# Antibody Fv mutations against a bacterial anti-sigma factor antagonist

The target is a bacterial anti-sigma factor antagonist, possibly one domain of the full protein. The site combines a helical surface of basic and hydrophobic side chains with neighbouring strands and loops that carry acidic and aromatic ones.

Target sequence: MQSLRRALGLPSVVGCRSVSLDVQTRQTEAGVTVVVPSGRLDVAGAPALKEAIGDAVKNGPPRLVIDLEGVSFVDSTGLGSVIAALKLVRGSRGDLRLAAPNQQVRVVLELTTLDRVFAYYPTVEDALTDF

Starting Fv: VH: EVKLEESGGGLVQPGGSMKLSCATSGFTFSDYSMDWVRQSPEKGLEWVAEIENKLFDYATYYAESVKGRFTISRDDSKRRVYLQMNTLRAEDTGIYYCTGRFNSPDPLEYWGQGTLVTVSA VL: DVVMTQTPLSLPVSLGNQASISCRSSQSLYSGPGEYRLHWYLQKPGQSPKLLIYKASNRFSGVPDRFSGSGSGTDFTLKISRVEAEDLGVYFCSQSRNFLVTFGSGTKLEIK

Predicted complex (target, then binder):
Amino acid sequence: MQSLRRALGLPSVVGCRSVSLDVQTRQTEAGVTVVVPSGRLDVAGAPALKEAIGDAVKNGPPRLVIDLEGVSFVDSTGLGSVIAALKLVRGSRGDLRLAAPNQQVRVVLELTTLDRVFAYYPTVEDALTDF
Amino acid sequence: EVKLEESGGGLVQPGGSMKLSCATSGFTFSDYSMDWVRQSPEKGLEWVAEIENKLFDYATYYAESVKGRFTISRDDSKRRVYLQMNTLRAEDTGIYYCTGRFNSPDPLEYWGQGTLVTVSA
Amino acid sequence: DVVMTQTPLSLPVSLGNQASISCRSSQSLYSGPGEYRLHWYLQKPGQSPKLLIYKASNRFSGVPDRFSGSGSGTDFTLKISRVEAEDLGVYFCSQSRNFLVTFGSGTKLEIK
């Protein structure tokens, strides 16, 4: 993998290892923070998500959407970070909505019965409506 | 059969204290948030307090009118929820219902029969 | 706080006739496509309130199909297509959008 990355002009494995989950945030005109993780939501990615959610709650209204379109995989540790995000937002009397989960993520939510706990939506646009 | 049964109501002087208890059966208590709702002729139905389940670290929420005076708690091993009421006022008079909902944004699905609390000099 | 306003406060109706109860919220109760955190409860004489309709339009288990809920955003309606004597009582709407529960003042259904 490192030799292929070097041949393509990509960062070394060490550089790619610095972010296993890329998390971007934006704020809508209505004050909702949209958190956009990309990659794997597992033990390596969970801290980045937790930090982004913590910053969003600290620095703005506790109305958050997590856009899961770029999330390819969620394991039990990654799921724990999403649960922690919901706890933090509810502790600030806010709400957290999930958008665009792929089939693997939806199955994980269903098998754990967390589909009764989380509000999730086909698109970010749906999640933002009247939020 | 789902059953919620409140106890502990009665007559109390203003400034006094009272603890309500709710015994539950017939549902998976540990999966539910539990609430107290009161009813009076003057104010109708008024939500009082919520305690979430273990998933949410038993977080508690209170109506502004009772904050600092009332404490909700639960014992999952006994399937009970409690409401400790301190510094009681005449306006706290009413029927107190134990209620349950699966998730905080859900409707109050289960209701007990209520216990009367009268705060009178 | 989300204020819930019910009209009418008292609704006399003849048996077999339709009854319609209105509930308006001070904020949108939207919680997803086709989903609103607006609920209806019936308190029959001498009983505690019981869940009747949840999320604006879904009948709770055991509720007859003559009860129907509709509405969106901030305006909601409960209809009883043919009122029966067992439908007497006080109807409350309630919201749970922001997890704090607030109730309407109630509508007393009375038989003429």
């Amino acid at each position: 993998m490192q030799s292929l990355r070097r041949a393509l002009g990509l960062p070394s494995v060490v550089g790619c290892r610095s972010v296993s989950l890329d998390v971007q945030t934006r704020q809508t005109e209505a004050g909702v923070t949209v958190v956009v993780p990309s990659g794997r939501l597992d033990v390596a990615g969970a801290p980045a998500l937790k930090e982004a959610i913590g910053d969003a709650v600290k620095n703005g209204p506790p109305r958050l959407v997590i856009d899961l379109e770029g999330v390819s995989f969620v394991d039990s540790t990654g799921l724990g970070s999403v649960i922690a995000a919901l706890k933090l937002v509810r502790g600030s009397r806010g709400d957290l909505r999930l958008a665009a989960p792929n089939q693997q993520v939806r199955v994980v939510l269903e098998l754990t019965t967390l589909d009764r706990v989380f509000a999730y939506y086909p698109t970010v646009e749906d999640a933002l409506t009247d939020f | 059969e789902v059953k919620l049964e409140e106890s502990g109501g009665g007559l109390v002087q203003p400034g006094g204290s009272m603890k309500l208890s709710c015994a539950t059966s017939g549902f998976t208590f540990s999966d539910y948030s539990m609430d107290w709702v009161r009813q009076s002729p003057e104010k109708g139905l008024e939500w009082v307090a919520e305690i979430e389940n273990k998933l949410f670290d038993y977080a508690t929420y209170y109506a502004e009118s009772v904050k600092g005076r009332f404490t909700i708690s639960r014992d999952d091993s006994k399937r009970r929820v409690y409401l400790q009421m301190n510094t009681l006022r005449a306006e706290d008079t009413g029927i107190y219902y134990c209620t349950g909902r699966f998730n905080s944004p859900d409707p109050l699905e289960y209701w007990g029969q209520g216990t009367l609390v009268t705060v009178s000099a | 706080d989300v204020v819930m306003t019910q009209t009418p406060l008292s609704l006399p109706v003849s048996l077999g006739n339709q009854a319609s109860i209105s509930c308006r919220s001070s904020q949108s109760l939207y919680s997803g496509p086709g989903e609103y955190r607006l609920h209806w409860y019936l308190q029959k004489p001498g009983q505690s309130p019981k869940l009747l309709i949840y999320k604006a339009s879904n009948r709770f288990s055991g509720v007859p199909d003559r009860f129907s809920g509709s509405g969106s955003g901030t305006d909601f309606t409960l209809k009883i297509s043919r009122v029966e004597a067992e439908d007497l009582g006080v109807y409350f709407c309630s919201q749970s959008r922001n997890f704090l529960v607030t109730f309407g003042s109630g509508t007393k259904l009375e038989i003429k």

HC and LC denote the antibody's heavy and light chains, each numbered sequentially. All structures and binding outcomes here are computed, and none is measured.

At the start, CDR-H2 lies against target Ile83, Leu86, Lys87 and Arg90, while CDR-H3 meets target Arg116 and Val117. CDR-L1 reaches target Tyr121, Thr129 and Asp130, and CDR-L3 touches target Arg90 and Arg93. Each design mutates the reference, meaning the best design so far, and is compared with it.

## HC Leu55Tyr

HC Leu55Tyr makes the Fv much less likely to bind, by the model. In CDR-H2, the leucine rests on target Ile83 and its backbone hydrogen-bonds to target Lys87. The tyrosine design has no reliable predicted placement, so a poor fit of the larger, more polar ring is only an inference. Leucine stays.

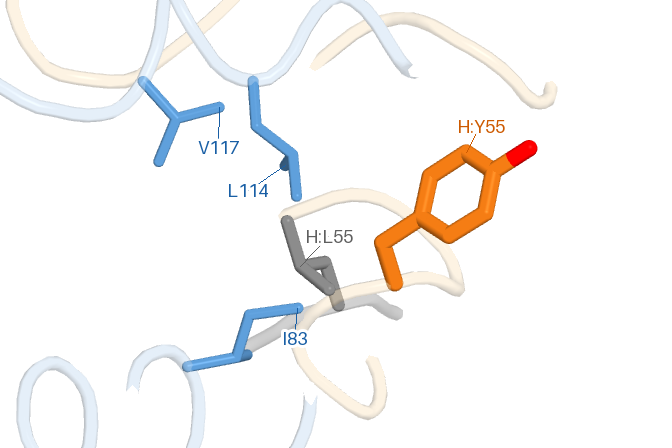
HC Leu55Tyr near target Ile83, Leu114 and Val117, with the old side chain gray, the new one orange and target residues blue. These views use one predicted model apiece and draw its polar contacts as dashes; the text counts only contacts that most of the models share.

## LC Leu100Met

With LC Leu100Met, the predicted chance of binding is about the same. The CDR-L3 leucine lies against target Arg93, whereas methionine makes no consistent contact. That packing seems to contribute little, and the reference is unchanged.

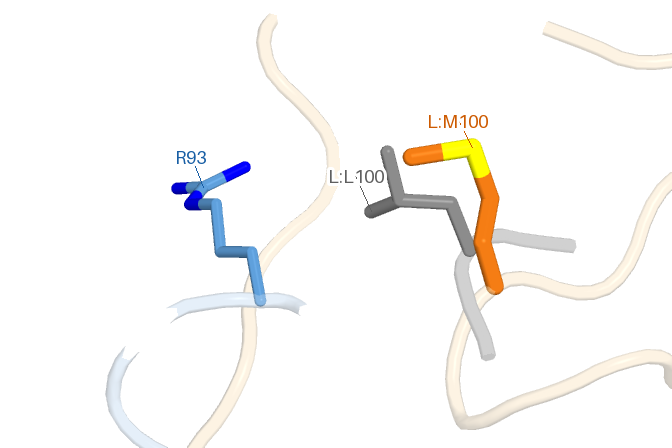
LC Leu100Met beside target Arg93.

## LC Gly32Tyr

LC Gly32Tyr leaves the design far less likely to bind, according to the model. The CDR-L1 glycine only grazes target Tyr121, and with tyrosine the complex cannot be placed with confidence. The loop may need glycine's backbone freedom or lack room for a ring, so glycine is kept.

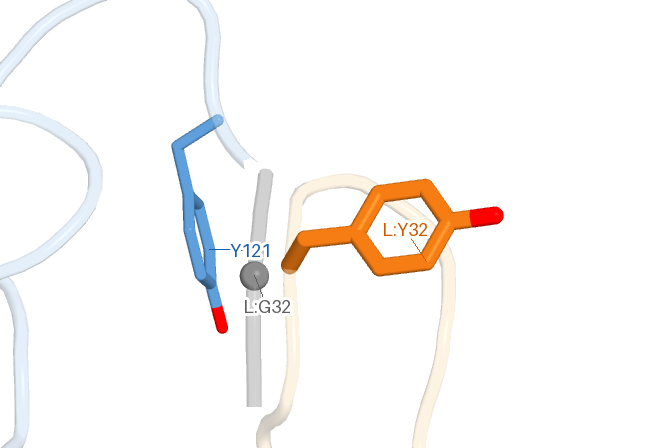
LC Gly32Tyr beside target Tyr121.

## HC Glu52Ala

HC Glu52Ala makes the Fv much more likely to bind, by the model. The CDR-H2 glutamate forms a salt bridge with target Arg90, while alanine has no lasting contact. Across the interface, LC Tyr30 gains a hydrogen bond to the backbone of target Asp126 and LC Pro33 packs against target Pro122, though LC Arg37 loses its salt bridge to target Asp95.

The local contacts do not explain the gain. Removing a partly buried charge may let the Fv settle more comfortably. This design becomes the reference.

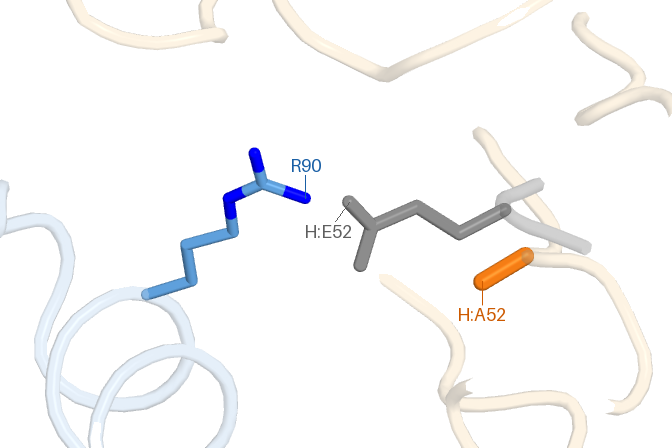
HC Glu52Ala beside target Arg90.

## HC Pro105Arg and LC Phe99Tyr

Combining HC Pro105Arg with LC Phe99Tyr gives a design the model finds less likely to bind. In CDR-H3, proline only brushes target Arg90, whereas arginine pairs with target Asp95 and lies against target Ala119. In CDR-L3, tyrosine keeps phenylalanine's contact with target Arg90 but drops the one with Asp95.

HC Glu50 gains a salt bridge to target Arg90, but HC Asn103 and LC Tyr30 lose hydrogen bonds to the target backbone. The two mutations cannot be separated here, and neither is kept.

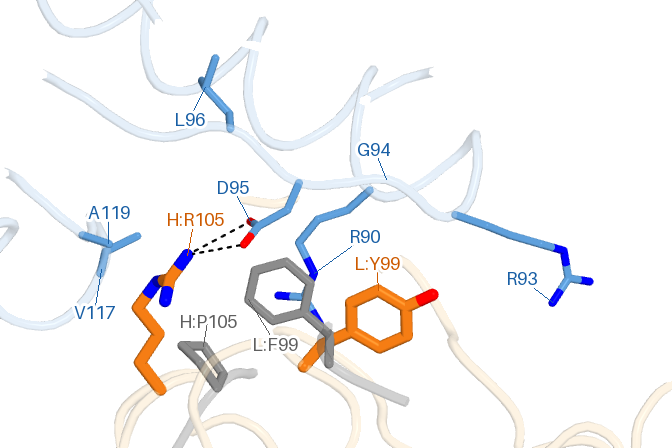
LC Phe99Tyr and HC Pro105Arg near target Arg90, Asp95, Val117 and Ala119.

## HC Phe56Arg

Under HC Phe56Arg, the modelled Fv is far less likely to bind. This CDR-H2 phenylalanine sits among target Ile83, Leu86, Lys87 and Val117, and the arginine design yields no dependable pose. A positive charge probably suits neither the hydrophobic patch nor the basic residues beside it. Phenylalanine remains.

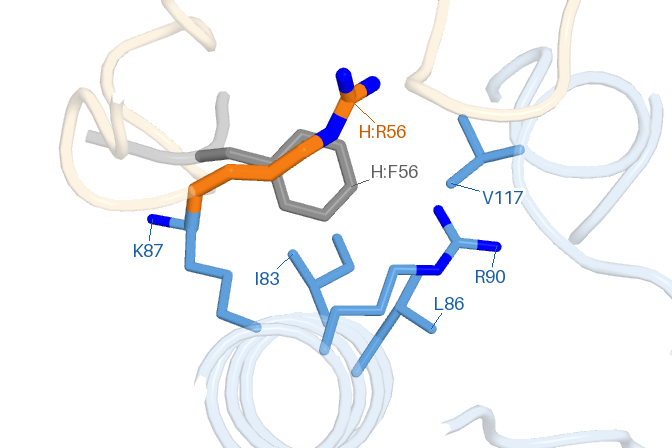
HC Phe56Arg among target Ile83, Leu86, Lys87, Arg90 and Val117.

## HC Phe56Met and LC Phe99Tyr

HC Phe56Met together with LC Phe99Tyr is less likely to bind, by the model. Methionine holds target Leu86 and Lys87 but misses Ile83 and Val117, although HC Leu55 picks up the latter. LC Tyr99 touches target Arg93 in place of Arg90 and Asp95, and HC Ser104 loses its hydrogen bond to target Arg90. Thinner hydrophobic coverage is a plausible cause, but either mutation could contribute. Both are dropped.

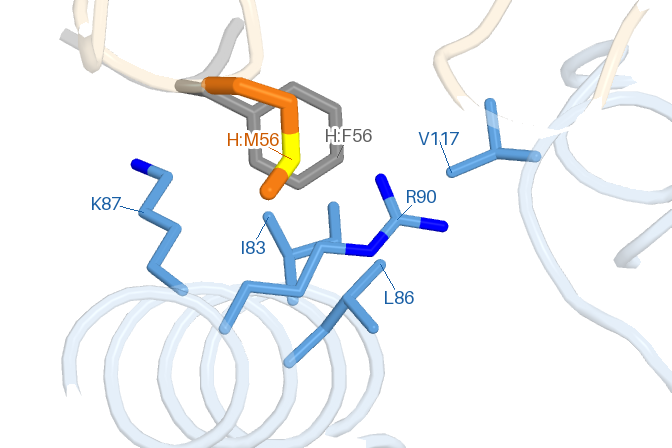
HC Phe56Met with target Ile83, Leu86, Lys87 and Val117.

## HC Phe56Met and HC Pro105Arg

Pairing HC Phe56Met with HC Pro105Arg makes predicted binding less likely. Methionine again misses target Ile83 and Val117. Arginine pairs with target Asp95 and hydrogen-bonds to the backbone of target Leu96 and Val117, but HC Asn103, LC Tyr30 and LC Ser31 each lose a hydrogen bond. The new polar contacts apparently do not offset the losses, and the reference stands.

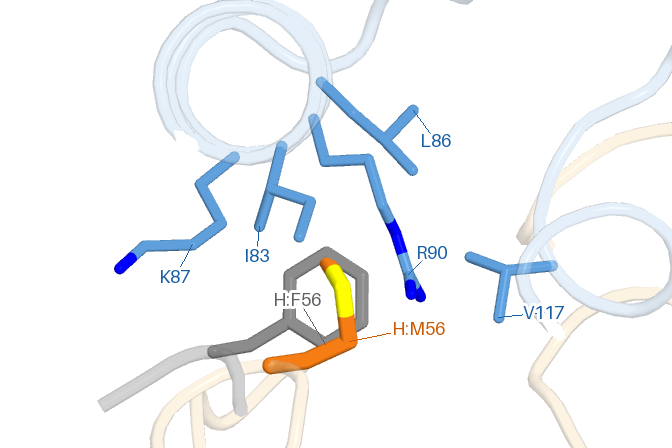
HC Phe56Met near target Ile83, Leu86, Lys87, Arg90 and Val117.

## LC Pro33Leu and LC Phe99Ile

With LC Pro33Leu and LC Phe99Ile, the Fv is much less likely to bind, by the model. Leucine in CDR-L1 retains proline's contact with target Pro122 but not Asp126. Isoleucine retains target Arg90 but not Asp95, and HC Ser104 loses its hydrogen bond to that arginine. Giving up the flat ring at LC position 99 may matter, though its effect is not isolated. Neither mutation carries forward.

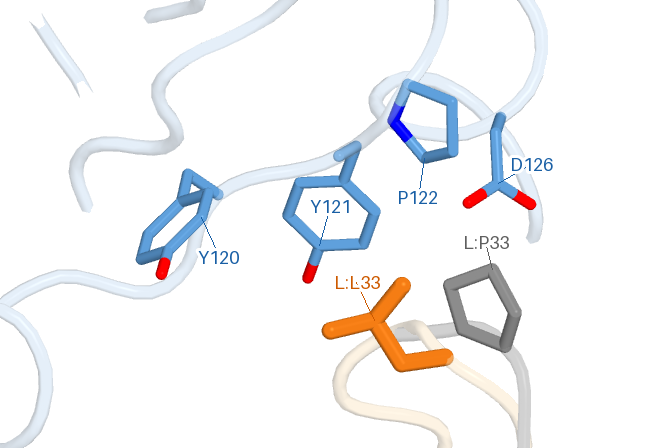
LC Pro33Leu near target Tyr121, Pro122 and Asp126.

## LC Tyr30Arg and LC Phe99Trp

LC Tyr30Arg with LC Phe99Trp is more likely to bind, by the model. The CDR-L1 tyrosine lies on target Tyr121 and Thr129 and hydrogen-bonds to the backbone of Asp126. Arginine trades these contacts for a salt bridge with that aspartate. Tryptophan keeps target Arg90 and exchanges Asp95 for the hydrophobic Leu86 and Val117.

HC Glu50 also pairs with target Arg90, and HC Ser104 packs against target Arg116 and Val117 as HC Asn103 lets go. Both mutations make chemical sense, but neither can take the credit alone. They enter the reference together.

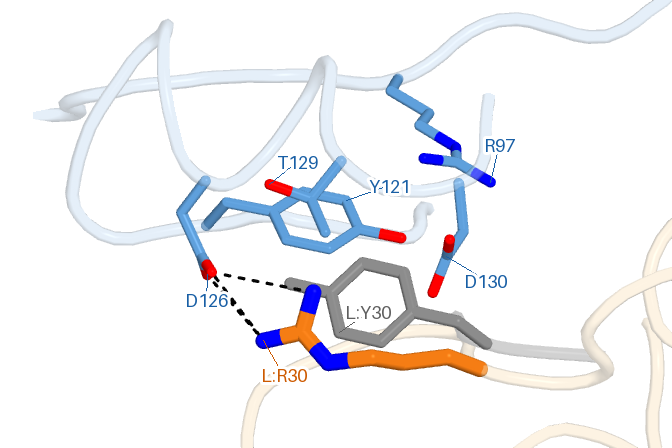
LC Tyr30Arg near target Arg97, Tyr121, Asp126, Thr129 and Asp130.

## HC Pro105Arg

On its own, HC Pro105Arg makes this reference far less likely to bind, in the model's view. Proline now rests on target Val117. Arginine forms its salt bridge with target Asp95 and hydrogen-bonds to the Val117 backbone, but HC Ser104 and LC Trp99 both lose their packing on that valine, even as HC Asn103 returns to it.

Proline may hold CDR-H3 in a useful shape, which would also fit the earlier designs carrying this arginine. It is retained.

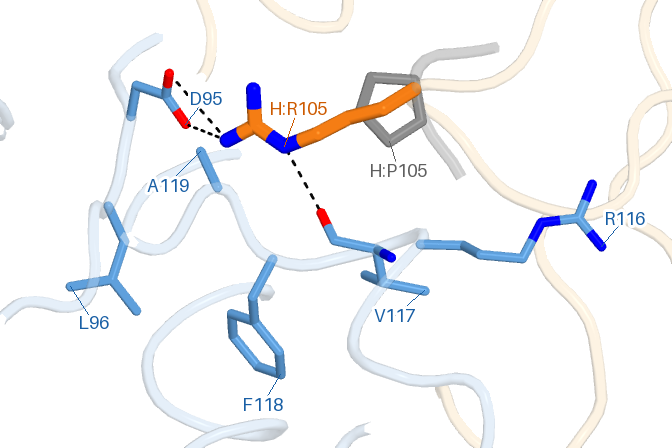
HC Pro105Arg near target Asp95, Leu96, Arg116 and Val117.

## HC Leu55Phe

The model rates HC Leu55Phe as less likely to bind. The ring keeps leucine's contact with target Ile83 and adds Leu114, and its backbone hydrogen-bonds to target Lys87. Meanwhile, HC Ser104 leaves target Arg116 and Val117 and bonds to Arg90. The added contacts do not account for the decline, but together with the tyrosine result it suggests that rings fit poorly here. Leucine stays.

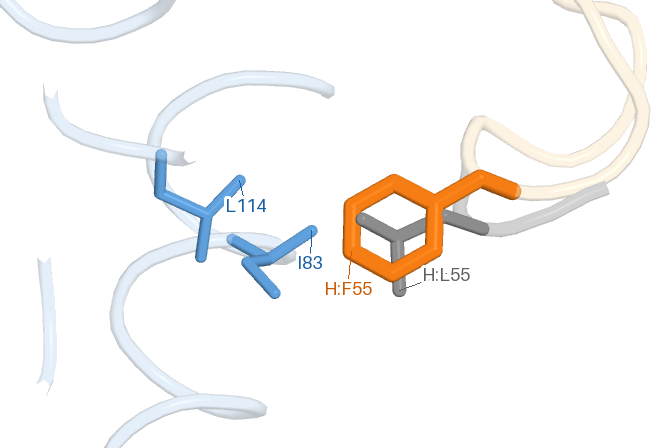
HC Leu55Phe beside target Ile83 and Leu114.

## HC Asp106Glu and LC Ser31Thr

HC Asp106Glu plus LC Ser31Thr is much less likely to bind, by the model. The longer CDR-H3 acid keeps the salt bridge to target Arg116 and also packs against it. In CDR-L1, threonine loses serine's backbone hydrogen bond to target Tyr121 and only skims that region. HC Ser104 loses its packing, and HC Tyr62 loses a backbone hydrogen bond to target Arg93. These conservative mutations may shift both loops, but their shares are unknown. Both are discarded.

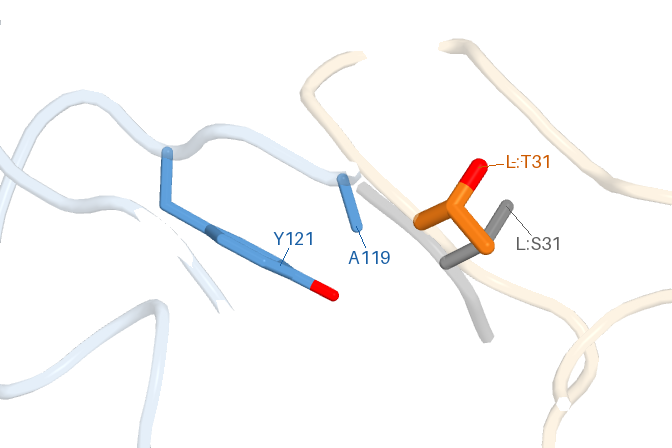
LC Ser31Thr beside target Ala119 and Tyr121.

## LC Trp99Tyr

LC Trp99Tyr leaves the Fv about as likely to bind as the reference, by the model. Tyrosine still covers target Leu86 and Arg90, and a hydrogen bond to the backbone of target Val117 replaces tryptophan's packing there. Either ring seems adequate in this setting, so the earlier gain probably does not require tryptophan specifically. The reference keeps it.

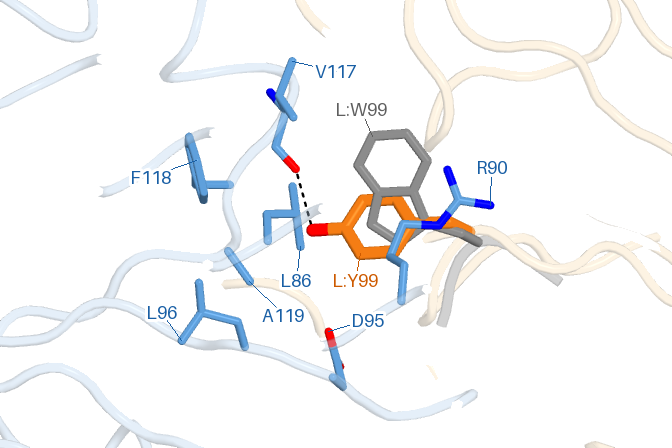
LC Trp99Tyr near target Leu86, Arg90 and Val117.

## LC Pro33Met

LC Pro33Met gives a design that is more likely to bind, by the model. Proline touches target Pro122, while methionine spans both Pro122 and Tyr121. LC Arg30 gains packing on target Tyr121 and a hydrogen bond to the Thr129 backbone, though it nears the like-charged target Arg97. LC Ser28 and Ser31 each lose a hydrogen bond.

The flexible, nonpolar chain probably covers the two target rings better. Leucine, tried only alongside another mutation, reached just Pro122. Methionine is adopted.

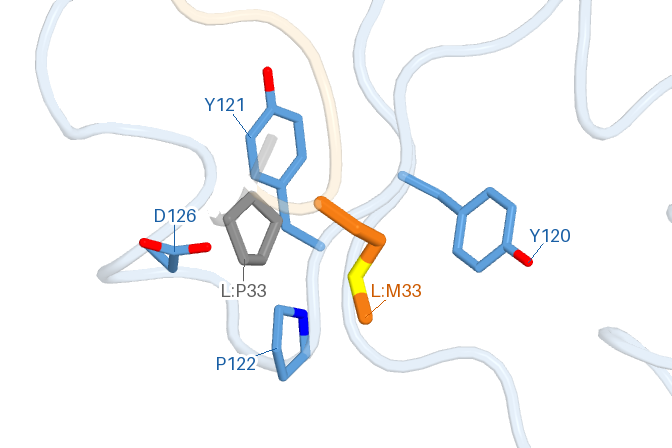
LC Pro33Met near target Tyr121, Pro122 and Asp126.

## The resulting Fv

The best design carries HC Glu52Ala with LC Tyr30Arg, Pro33Met and Phe99Trp. Its interface is confidently predicted, and by the model it is much more likely to bind than the starting Fv.

Final Fv: VH: EVKLEESGGGLVQPGGSMKLSCATSGFTFSDYSMDWVRQSPEKGLEWVAEIANKLFDYATYYAESVKGRFTISRDDSKRRVYLQMNTLRAEDTGIYYCTGRFNSPDPLEYWGQGTLVTVSA VL: DVVMTQTPLSLPVSLGNQASISCRSSQSLRSGMGEYRLHWYLQKPGQSPKLLIYKASNRFSGVPDRFSGSGSGTDFTLKISRVEAEDLGVYFCSQSRNWLVTFGSGTKLEIK

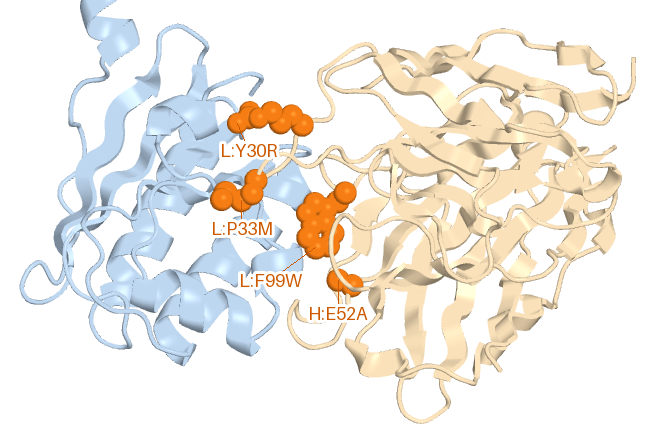
The whole final complex, with the target pale blue, the binder pale orange and side chains that differ from the start as orange spheres.

## What the target wants

The predictions favor hydrophobic coverage of target Ile83, Leu86 and Val117, supplied by HC Leu55, Phe56 and Pro105 and by tryptophan or tyrosine at LC position 99. Acids meet the surrounding basic residues: HC Glu50 pairs with target Arg90, HC Asp57 with Lys87, HC Asp106 with Arg116, and HC Glu64 and LC Asp1 with Arg93. At HC position 52, however, alanine is strongly preferred to glutamate.

Around target Tyr121 and Pro122, the predictions favor glycine at LC position 32 and methionine at 33. LC Arg30 bonds to the nearby target backbone, though its benefit is never tested alone.

They argue against rings at HC position 55, arginine at HC 56 or 105, and tyrosine at LC 32. HC Phe56Met, LC Phe99Ile and the HC Asp106Glu and LC Ser31Thr pair warrant caution, having fared poorly in combinations. An added salt bridge is not enough here, especially when it displaces hydrophobic packing.